Target, a Sporulation initiation factor Spo0A C-terminal domain-containing protein: MQLIYETLRSLGLTSKYQGYQQLAEATKIVLENDNLMLNVTKNIYPEVAFRMKVTPQSVERNIRTAIEVCWRQSGPEGFSKIAGCNITRIPTNAEFIDMFAFYIKTHS

Starting design, a 69-residue minibinder: SSPVDRLIARLKRRYPDHPDPLFLEQEINQAIDEVEAEYGPSVSERVSDDEYEELVAAVLERRMAALAQ

Folding the sequences together gives this model.
């Protein structure tokens, strides 16, 4: 959890946004079982929503906003560093969670 | 999704002078949550798109007014 939050802060995201904690929880869930990435809508958003007492739709919206904040603050260079490859457009929620969880896994 | 993205875009246009569109987006996200809590989680399926937008807009205006104080 500490590395997750530190990395999100390095991308310019803070607790000002609801998606800060929700994205961290989504990442934790994927680290526990990466097979859940097959369908984020069925497997990840409901579990975050259950743990945090919100709805899956709220989780989706808040994570999208959080990723947009990260993109505004760190841009393609910041995302490329996390992904380990050239990122030229803002990723989807699923794409970001996947690349971010992999980064955390390999740097922890 | 695409429908919620269009809703957010329309609501952002009501505040064209807001200095931080992503923070405004977070306020819109929270206004949606308050509408769903007040009217039930499937209210968007029970009303028209225009009616849903006005429900969210009313909550958003209250939230924005509170922030100005």
């Amino acid at each position: 959890m500490q590395l997750i939050y530190e990395t999100l802060r390095s991308l310019g995201l803070t607790s000002k946004y609801q998606g800060y904690q929700q994205l961290a929880e989504a990442t934790k869930i994927v680290l526990e079982n990466d097979n859940l990435m097959l369908n984020v809508t069925k497997n990840i958003y409901p579990e975050v929503a259950f743990r945090m007492k919100v709805t899956p739709q709220s989780v989706e919206r808040n994570i999208r906003t959080a990723i947009e904040v990260c993109w505004r603050q760190s841009g393609p260079e910041g995302f490329s560093k996390i992904a380990g490859c050239n990122i030229t457009r803002i990723p989807t929620n699923a794409e970001f969670i996947d690349m971010f969880a992999f980064y955390i896994k390999t740097h922890s | 999704s695409s429908p919620v993205d269009r809703l957010i875009a329309r609501l952002k246009r009501r505040y064209p002078d807001h200095p931080d569109p992503l923070f405004l987006e977070q306020e819109i996200n929270q206004a949606i949550d308050e509408v769903e809590a007040e009217y039930g989680p499937s209210v968007s399926e029970r009303v028209s798109d225009d009616e849903y937008e006005e429900l969210v807009a009313a909550v958003l205006e209250r939230r924005m007014a509170a922030l100005a104080q």

The site combines a target loop carrying K16 and Y17, the adjoining Q18, and a helical surface running from target S58 to R72. The binder lays its second helix across it. At one end, binder D20 pairs with target K16 and R72, and binder L22 rests against target E68, V69 and R72. In the middle, binder Q26 hydrogen-bonds to the target backbone. At the other end, binder N29, I32 and D33 gather around target R61.

Every structure and binding outcome described here is computed, not measured. Below, residues belong to the binder unless marked as the target's.

## Variant 1: S48T

S48 sits in a loop and has no steady contact with the target. With threonine there, predicted binding is about the same, and the starting design stays. T48 makes no steady contact either, so its extra methyl group probably matters little.

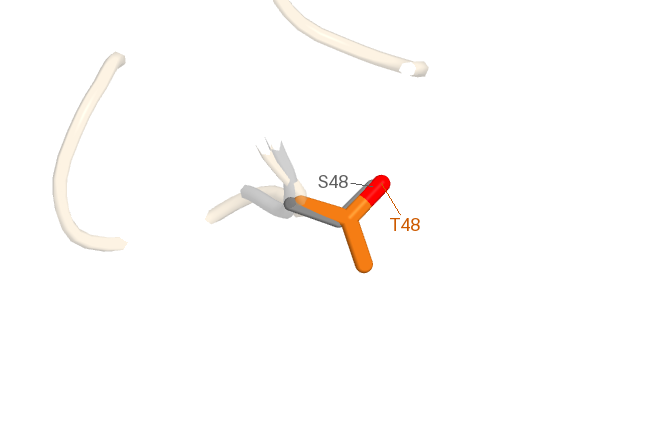
S48T with the old binder laid onto the new pose, old side chain gray and new orange; target residues, blue in close-ups, are too distant to be drawn. Each close-up shows one of several predicted models, with close polar atoms joined by dashes; a bond that most other predictions lack is treated as absent in the text.

## Variant 2: L22H/F23Y/D33L

All three positions lie on helix 2. L22 touches target E68, V69 and R72, F23 leans on target K16, and D33 bonds to target S58 and R61. The modelled interface deteriorates sharply, and the binder can no longer be placed reliably. Leucine cannot reproduce aspartate's polar bonds, and histidine makes a greasy contact more polar, but the separate effects are unknown.

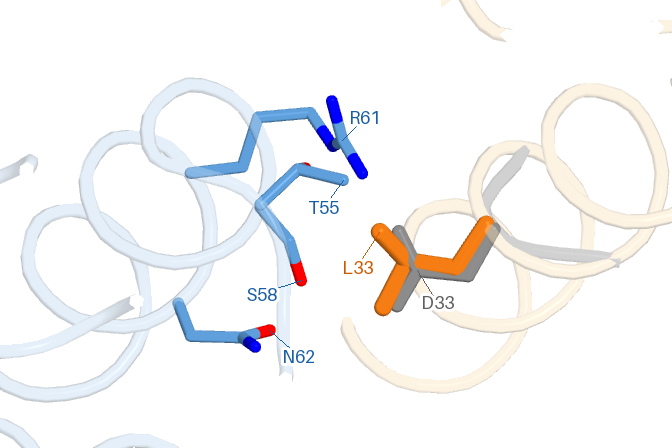
D33L, with the variant laid onto the earlier design's pose, near target S58, R61 and N62.

## Variant 3: F23Y/Q26M

F23 touches target K16, while Q26 lies against target Y17 and hydrogen-bonds to the backbone of target K16 and Q18. This variant is predicted to bind far worse. Y23 reaches target K16 and Y17, and D20 gains a hydrogen bond to target Y17, but M26 keeps only the packing and E25 stops packing against target T65. The lost backbone bonds are a plausible cause, since methionine has no side-chain amide.

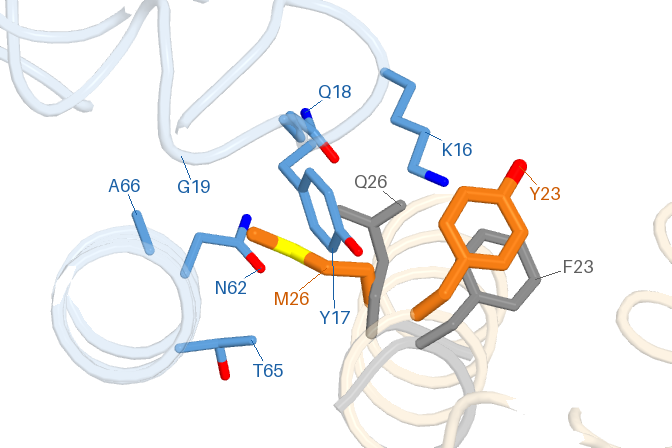
F23Y/Q26M beside target K16, Y17, Q18 and T65.

## Variant 4: E25K

E25, on helix 2, touches and hydrogen-bonds to target T65, close to the negative charge of target E68. With lysine, the modelled interface improves, and E25K is carried forward. K25 gives up the threonine contacts and forms a salt bridge with target E68. Turning repulsion into attraction apparently outweighs the lost hydrogen bond.

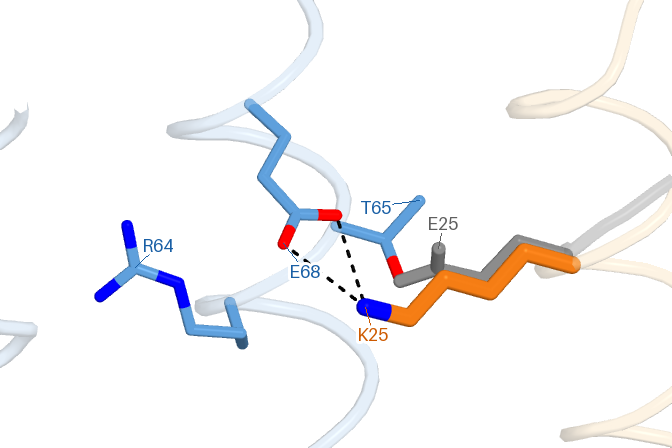
E25K beside target R64, T65 and E68.

## Variant 5: H18D/D20E/L55Y

Loop residue D20 forms salt bridges with target K16 and R72. Neither H18, in the same loop, nor L55, on helix 3, has a steady target contact. The combination is predicted to bind much worse than the best design so far. E20 pairs only with target R72 and F23 loses target Y17, although E36 gains a salt bridge to target R61. The altered loop may seat this end less well, but no replacement is isolated.

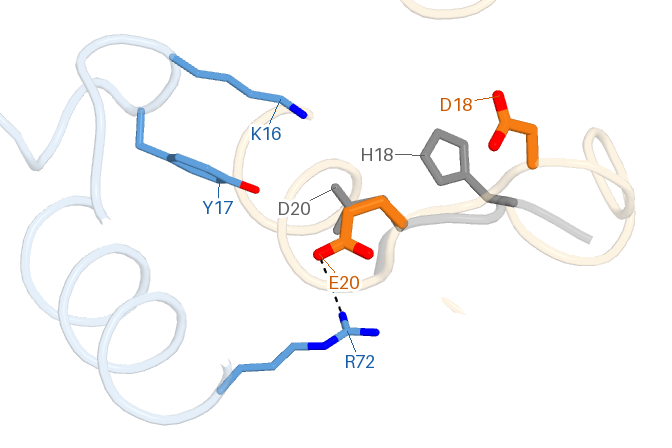
H18D/D20E with target K16, Y17 and R72.

## Variant 6: D20E/Q26N

D20, which bridges target K16 and R72, grows by one carbon. Q26, which touches target Y17 and bonds to the neighboring backbone, shrinks by one. The modelled interface deteriorates. E20 trades target K16 for a hydrogen bond to target Y17, and N26 retains the glutamine's contacts. N29 adds bonds to target N62 and the backbone of target R61, and E36 pairs with that arginine. With so much gained, the contacts do not readily explain the result.

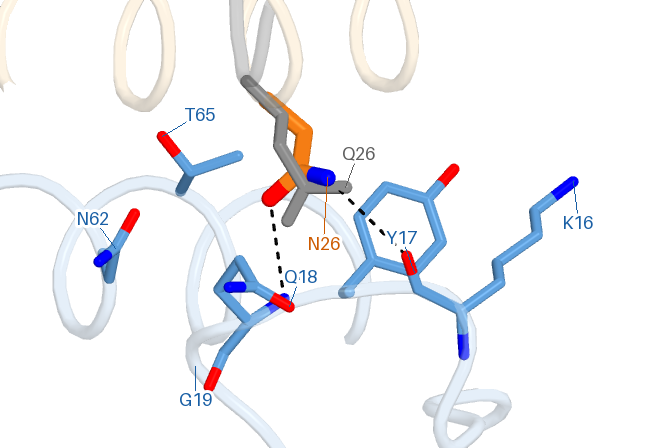
Q26N among target K16, Y17, Q18 and N62.

## Variant 7: K25W/Q26D/N29M

In the middle of helix 2, K25 pairs with target E68, Q26 bonds to the target backbone, and N29 touches target R61 and hydrogen-bonds to target T65. Replacing all three gives a design predicted to bind far worse, with no dependable bound arrangement. Removing so many neighboring hydrogen-bond donors, along with a positive charge, is probably more than this polar surface tolerates.

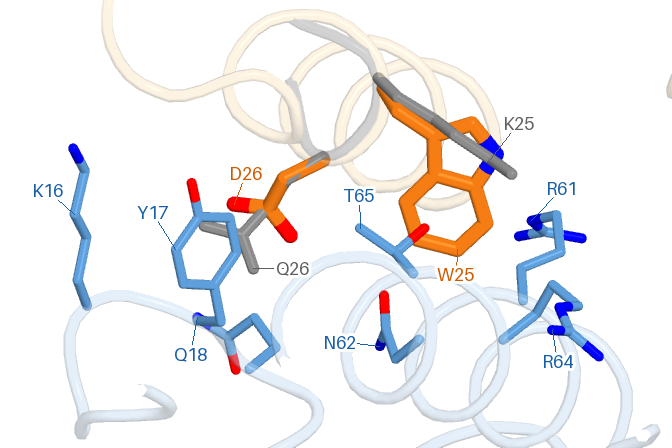
K25W/Q26D, with the variant laid onto the earlier design's pose, near target K16, Y17, Q18 and T65.

## Variant 8: L22E

L22 nestles against target E68, V69 and R72. Glutamate here makes the modelled interface deteriorate severely. E22 touches the same residues and even forms a salt bridge with target R72, while D20 gains a hydrogen bond to target Y17. The likely cost is partly burying a charge against a valine and beside another glutamate, which the new salt bridge seems unable to repay.

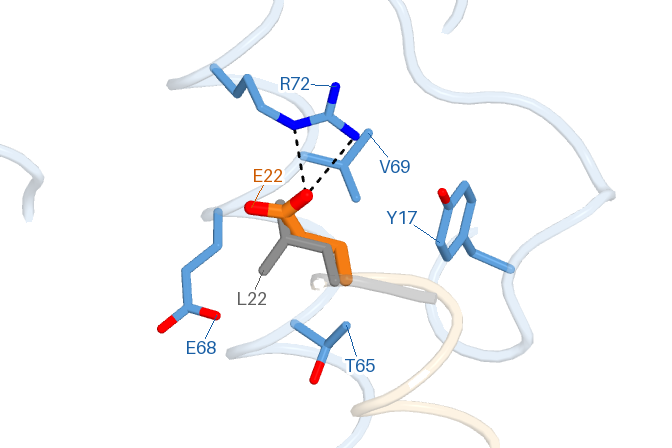
L22E against target E68, V69 and R72.

## Variant 9: Q26M

Q26, with its bonds to the backbone of target K16 and Q18, is now replaced alone. The result is predicted to bind far worse. M26 still lies against target Y17 but makes neither bond. This suggests that the target backbone needs a polar partner here, and that Q26M could account for variant 3 by itself.

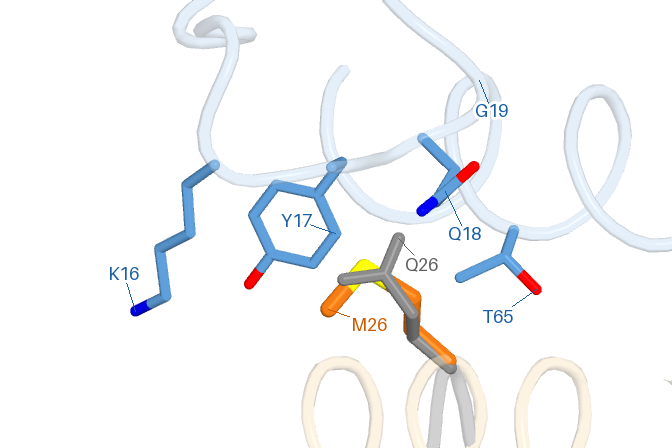
Q26M beside target K16, Y17 and Q18.

## Variant 10: D33H

D33 hydrogen-bonds to target S58 and forms a salt bridge with target R61. With histidine, the modelled interface deteriorates greatly, and the binder's position becomes uncertain. A bulkier, mostly neutral ring is presumably a poor substitute for a carboxylate that serves both a hydroxyl and an arginine.

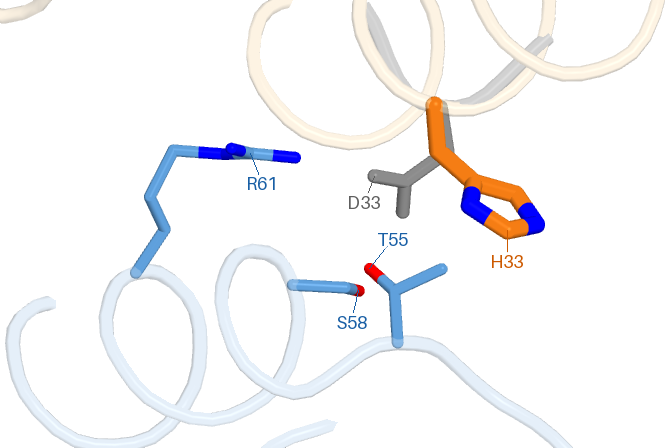
D33H, with the variant laid onto the earlier design's pose, near target T55, S58 and R61.

## Variant 11: Q26N/L55Y

Q26 touches target Y17 and bonds to the backbone of target K16 and Q18, whereas L55 has no steady target contact. This pair is predicted to bind better, and both replacements join E25K. N26 keeps the tyrosine contact and bonds to both backbone and side chain of target Q18. Hydrogen bonds also appear from D20 to target Y17 and from Q30 to target N62. The shorter amide may let helix 2 settle more snugly, though Y55, still without a target contact, could help indirectly.

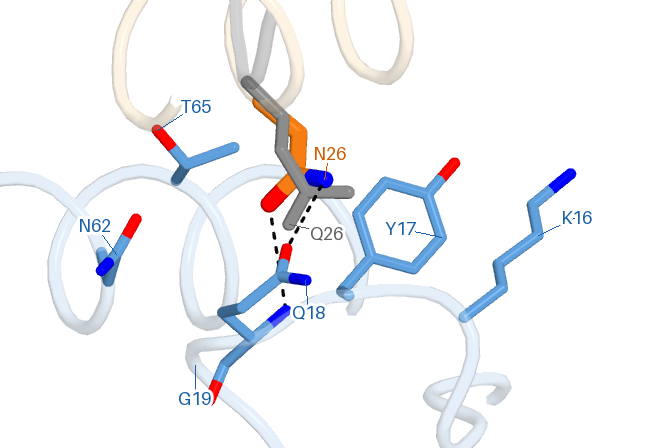
Q26N with target K16, Y17, Q18 and N62.

## Variant 12: N26V/Q30H

N26 hydrogen-bonds to target Q18, and Q30, a helical turn away, touches that residue and bonds to target N62. The modelled interface deteriorates heavily. V26 only rests on target Y17, F23 loses target K16 and Y17, and D20 loses its bond to that tyrosine. New hydrogen bonds from H30 to target Q18, N29 to target R61, and D33 to target Q18 and N62 do not compensate. Losing the amide at 26 plausibly loosens the hold on the target loop, though Q30H may contribute.

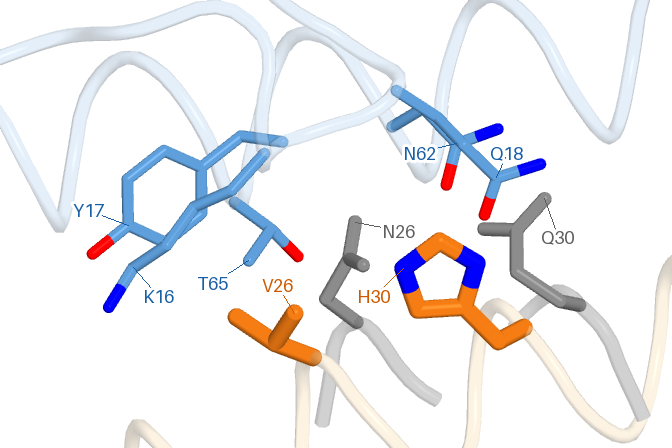
N26V/Q30H near target K16, Y17, Q18 and N62.

## Variant 13: K25R/N26D

K25 pairs with target E68, and N26 bonds to the backbone and side chain of target Q18. The variant is predicted to bind worse than the best design so far. R25 preserves the salt bridge. D26 touches target Y17 and Q18 and keeps the backbone bond, but the side-chain bond disappears, as does the bond from Q30 to target N62. Aspartate's lack of a side-chain hydrogen-bond donor may be responsible, although the arginine cannot be excluded.

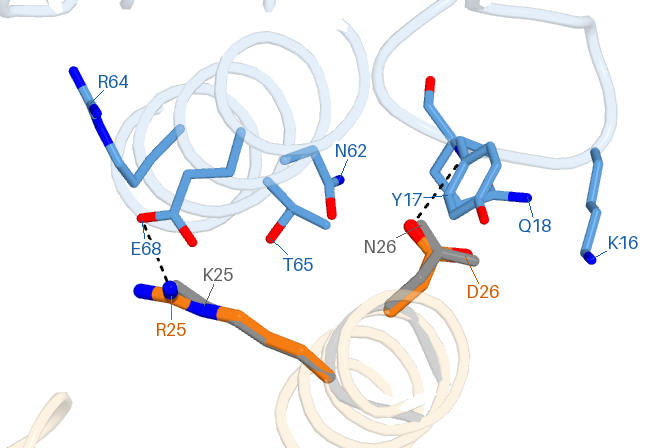
K25R/N26D with target Y17, Q18, N62 and E68.

## Variant 14: D20E/E36G/Y52F

D20 now hydrogen-bonds to target Y17 and pairs with target R72. E36 on helix 2 and Y52 on helix 3 have no steady target contacts. The modelled interface deteriorates drastically, leaving no trustworthy placement. Glycine may weaken helix 2, and losing the tyrosine hydroxyl may disturb the fold, but neither effect is separated from D20E.

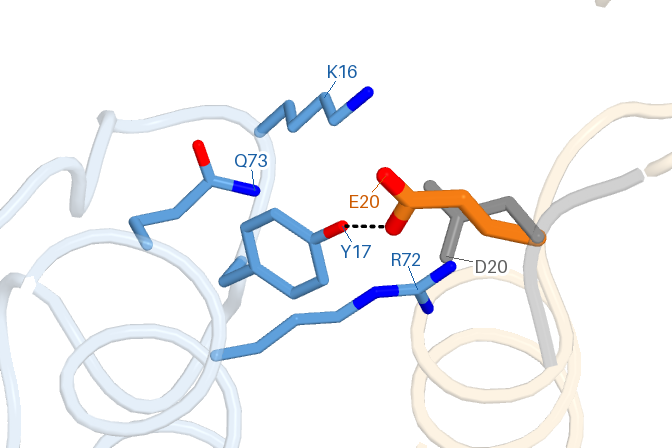
D20E near target K16, Y17, R72 and Q73.

## Variant 15: P16R/D20E/S42G

Of these three loop residues, only D20 steadily contacts the target, at its Y17 and R72. The modelled interface improves, and all three replacements are carried forward. E20 forms a salt bridge with target K16 instead, while R16 and G42 make no steady target contact. The contacts alone do not explain the gain. Since D20E also appears in three poorer variants, its value may depend on the surrounding loop, which could move more freely without proline.

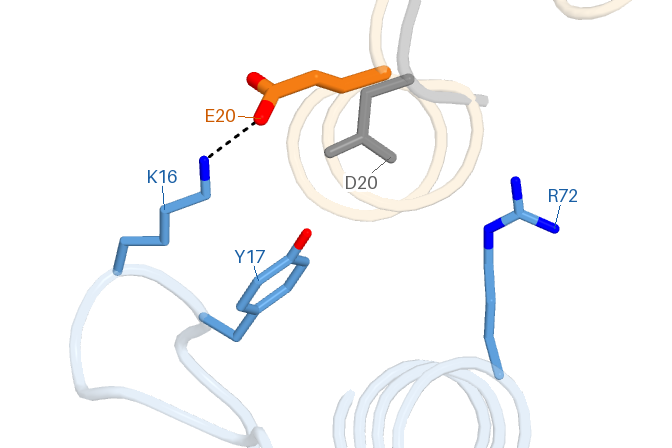
D20E with target K16, Y17 and R72.

## Variant 16: A9Q/K25R/N26S

A9, on helix 1, has no steady target contact, K25 pairs with target E68, and N26 engages target Y17 and Q18. This design is predicted to bind far worse and cannot be docked with confidence. Serine may be too short to replace the asparagine's bonds. K25R is shared with variant 13, however, so it also remains suspect.

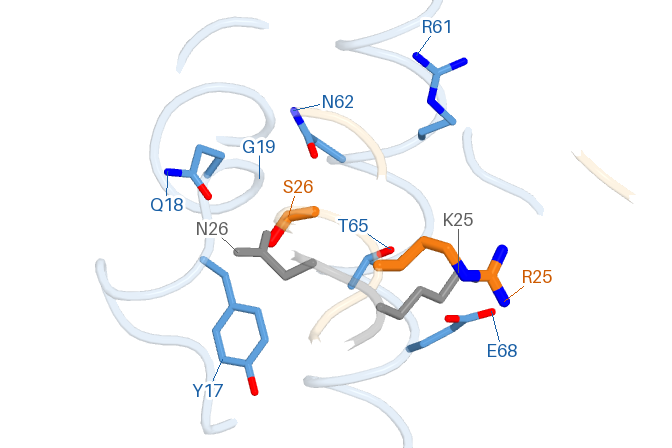
K25R/N26S, with the variant laid onto the earlier design's pose, near target Y17, Q18 and E68.

## Variant 17: D33A

D33 still bonds to target S58 and R61. Trimmed to alanine here, the binder is predicted to bind much worse, with no reliable position on the target. Because a small side chain fares as poorly as histidine, the missing carboxylate explains both results better than crowding does.

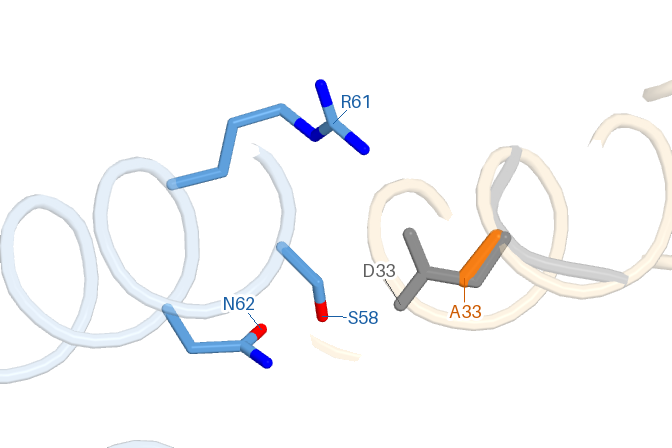
D33A, with the variant laid onto the earlier design's pose, near target S58, R61 and N62.

## Variant 18: E20I

E20 reaches from its loop to pair with target K16. Isoleucine makes the modelled interface deteriorate steeply, and no convincing complex emerges. A branched hydrocarbon cannot complement this positively charged patch, so the acid is probably important, although a change in loop shape could also matter.

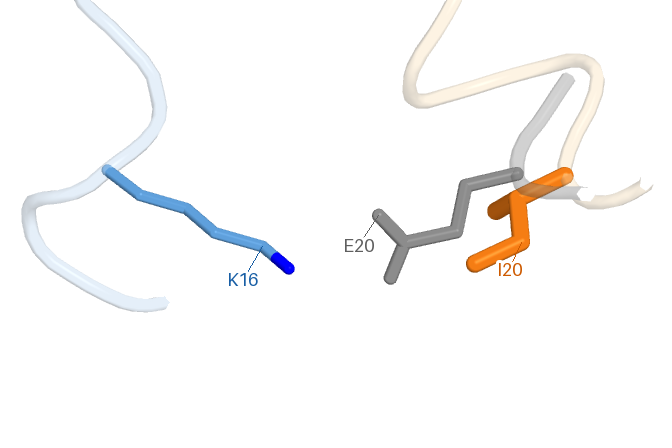
E20I beside target K16.

## Variant 19: N26M

N26 lies against target Y17 and hydrogen-bonds to target Q18. The methionine variant is predicted to bind far worse. M26 keeps only the tyrosine contact, and Q30 loses its bond to target N62. As with Q26M, packing alone appears unable to stand in for an amide's hydrogen bonds.

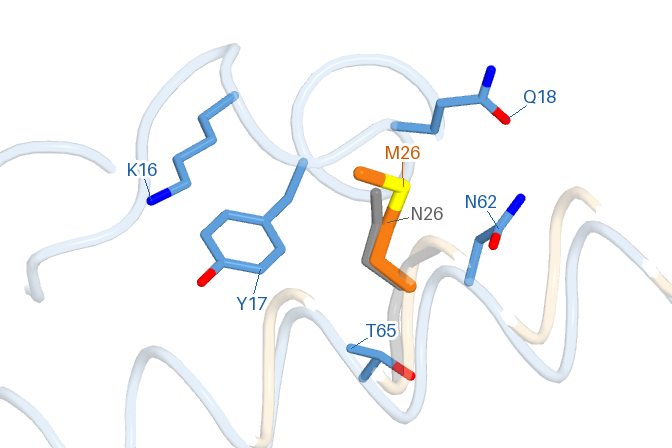
N26M among target Y17, Q18 and N62.

## The final design

The best design overall is variant 15: SSPVDRLIARLKRRYRDHPEPLFLKNEINQAIDEVEAEYGPGVSERVSDDEYEEYVAAVLERRMAALAQ

It carries P16R/D20E/E25K/Q26N/S42G/L55Y, has a confidently modelled interface, and is predicted to bind far better than the starting design.

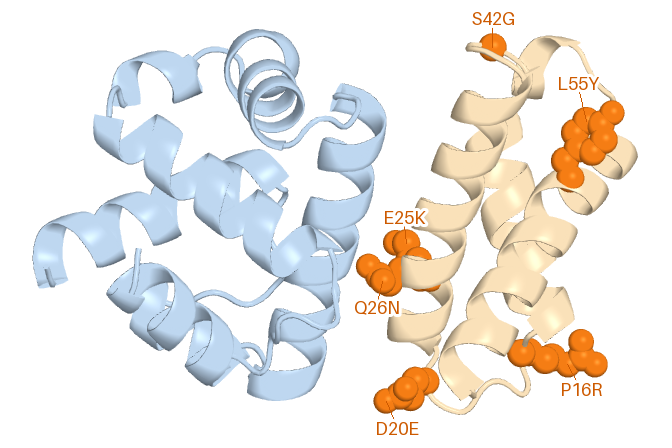
The whole final complex, with the target pale blue, the binder pale orange, and side chains that differ from the start as orange spheres.

## What this target wants

The predictions favor a largely polar helix with an acid at each end of its contact surface. Aspartate at binder position 33 serves target S58 and R61, while an acid at loop position 20 meets target K16 or R72. Whether aspartate or glutamate suits position 20 seems to depend on the accompanying replacements.

Between them, the models favor hydrophobic leucine at 22 against target V69, lysine at 25 opposite target E68, and an amide at 26 to hydrogen-bond with target Q18, asparagine in the best design. F23 covers target K16 and Y17, N29 and I32 lie against target R61, and N29 and Q30 bond to target T65 and N62 respectively. None of these four is replaced alone, so their requirements are less certain.

The predictions argue against removing either acid, putting a negative charge at 22 or 25, or making 26 hydrophobic. Added contacts are a poor guide by themselves, since several variants gain hydrogen bonds or salt bridges and are still predicted to bind worse.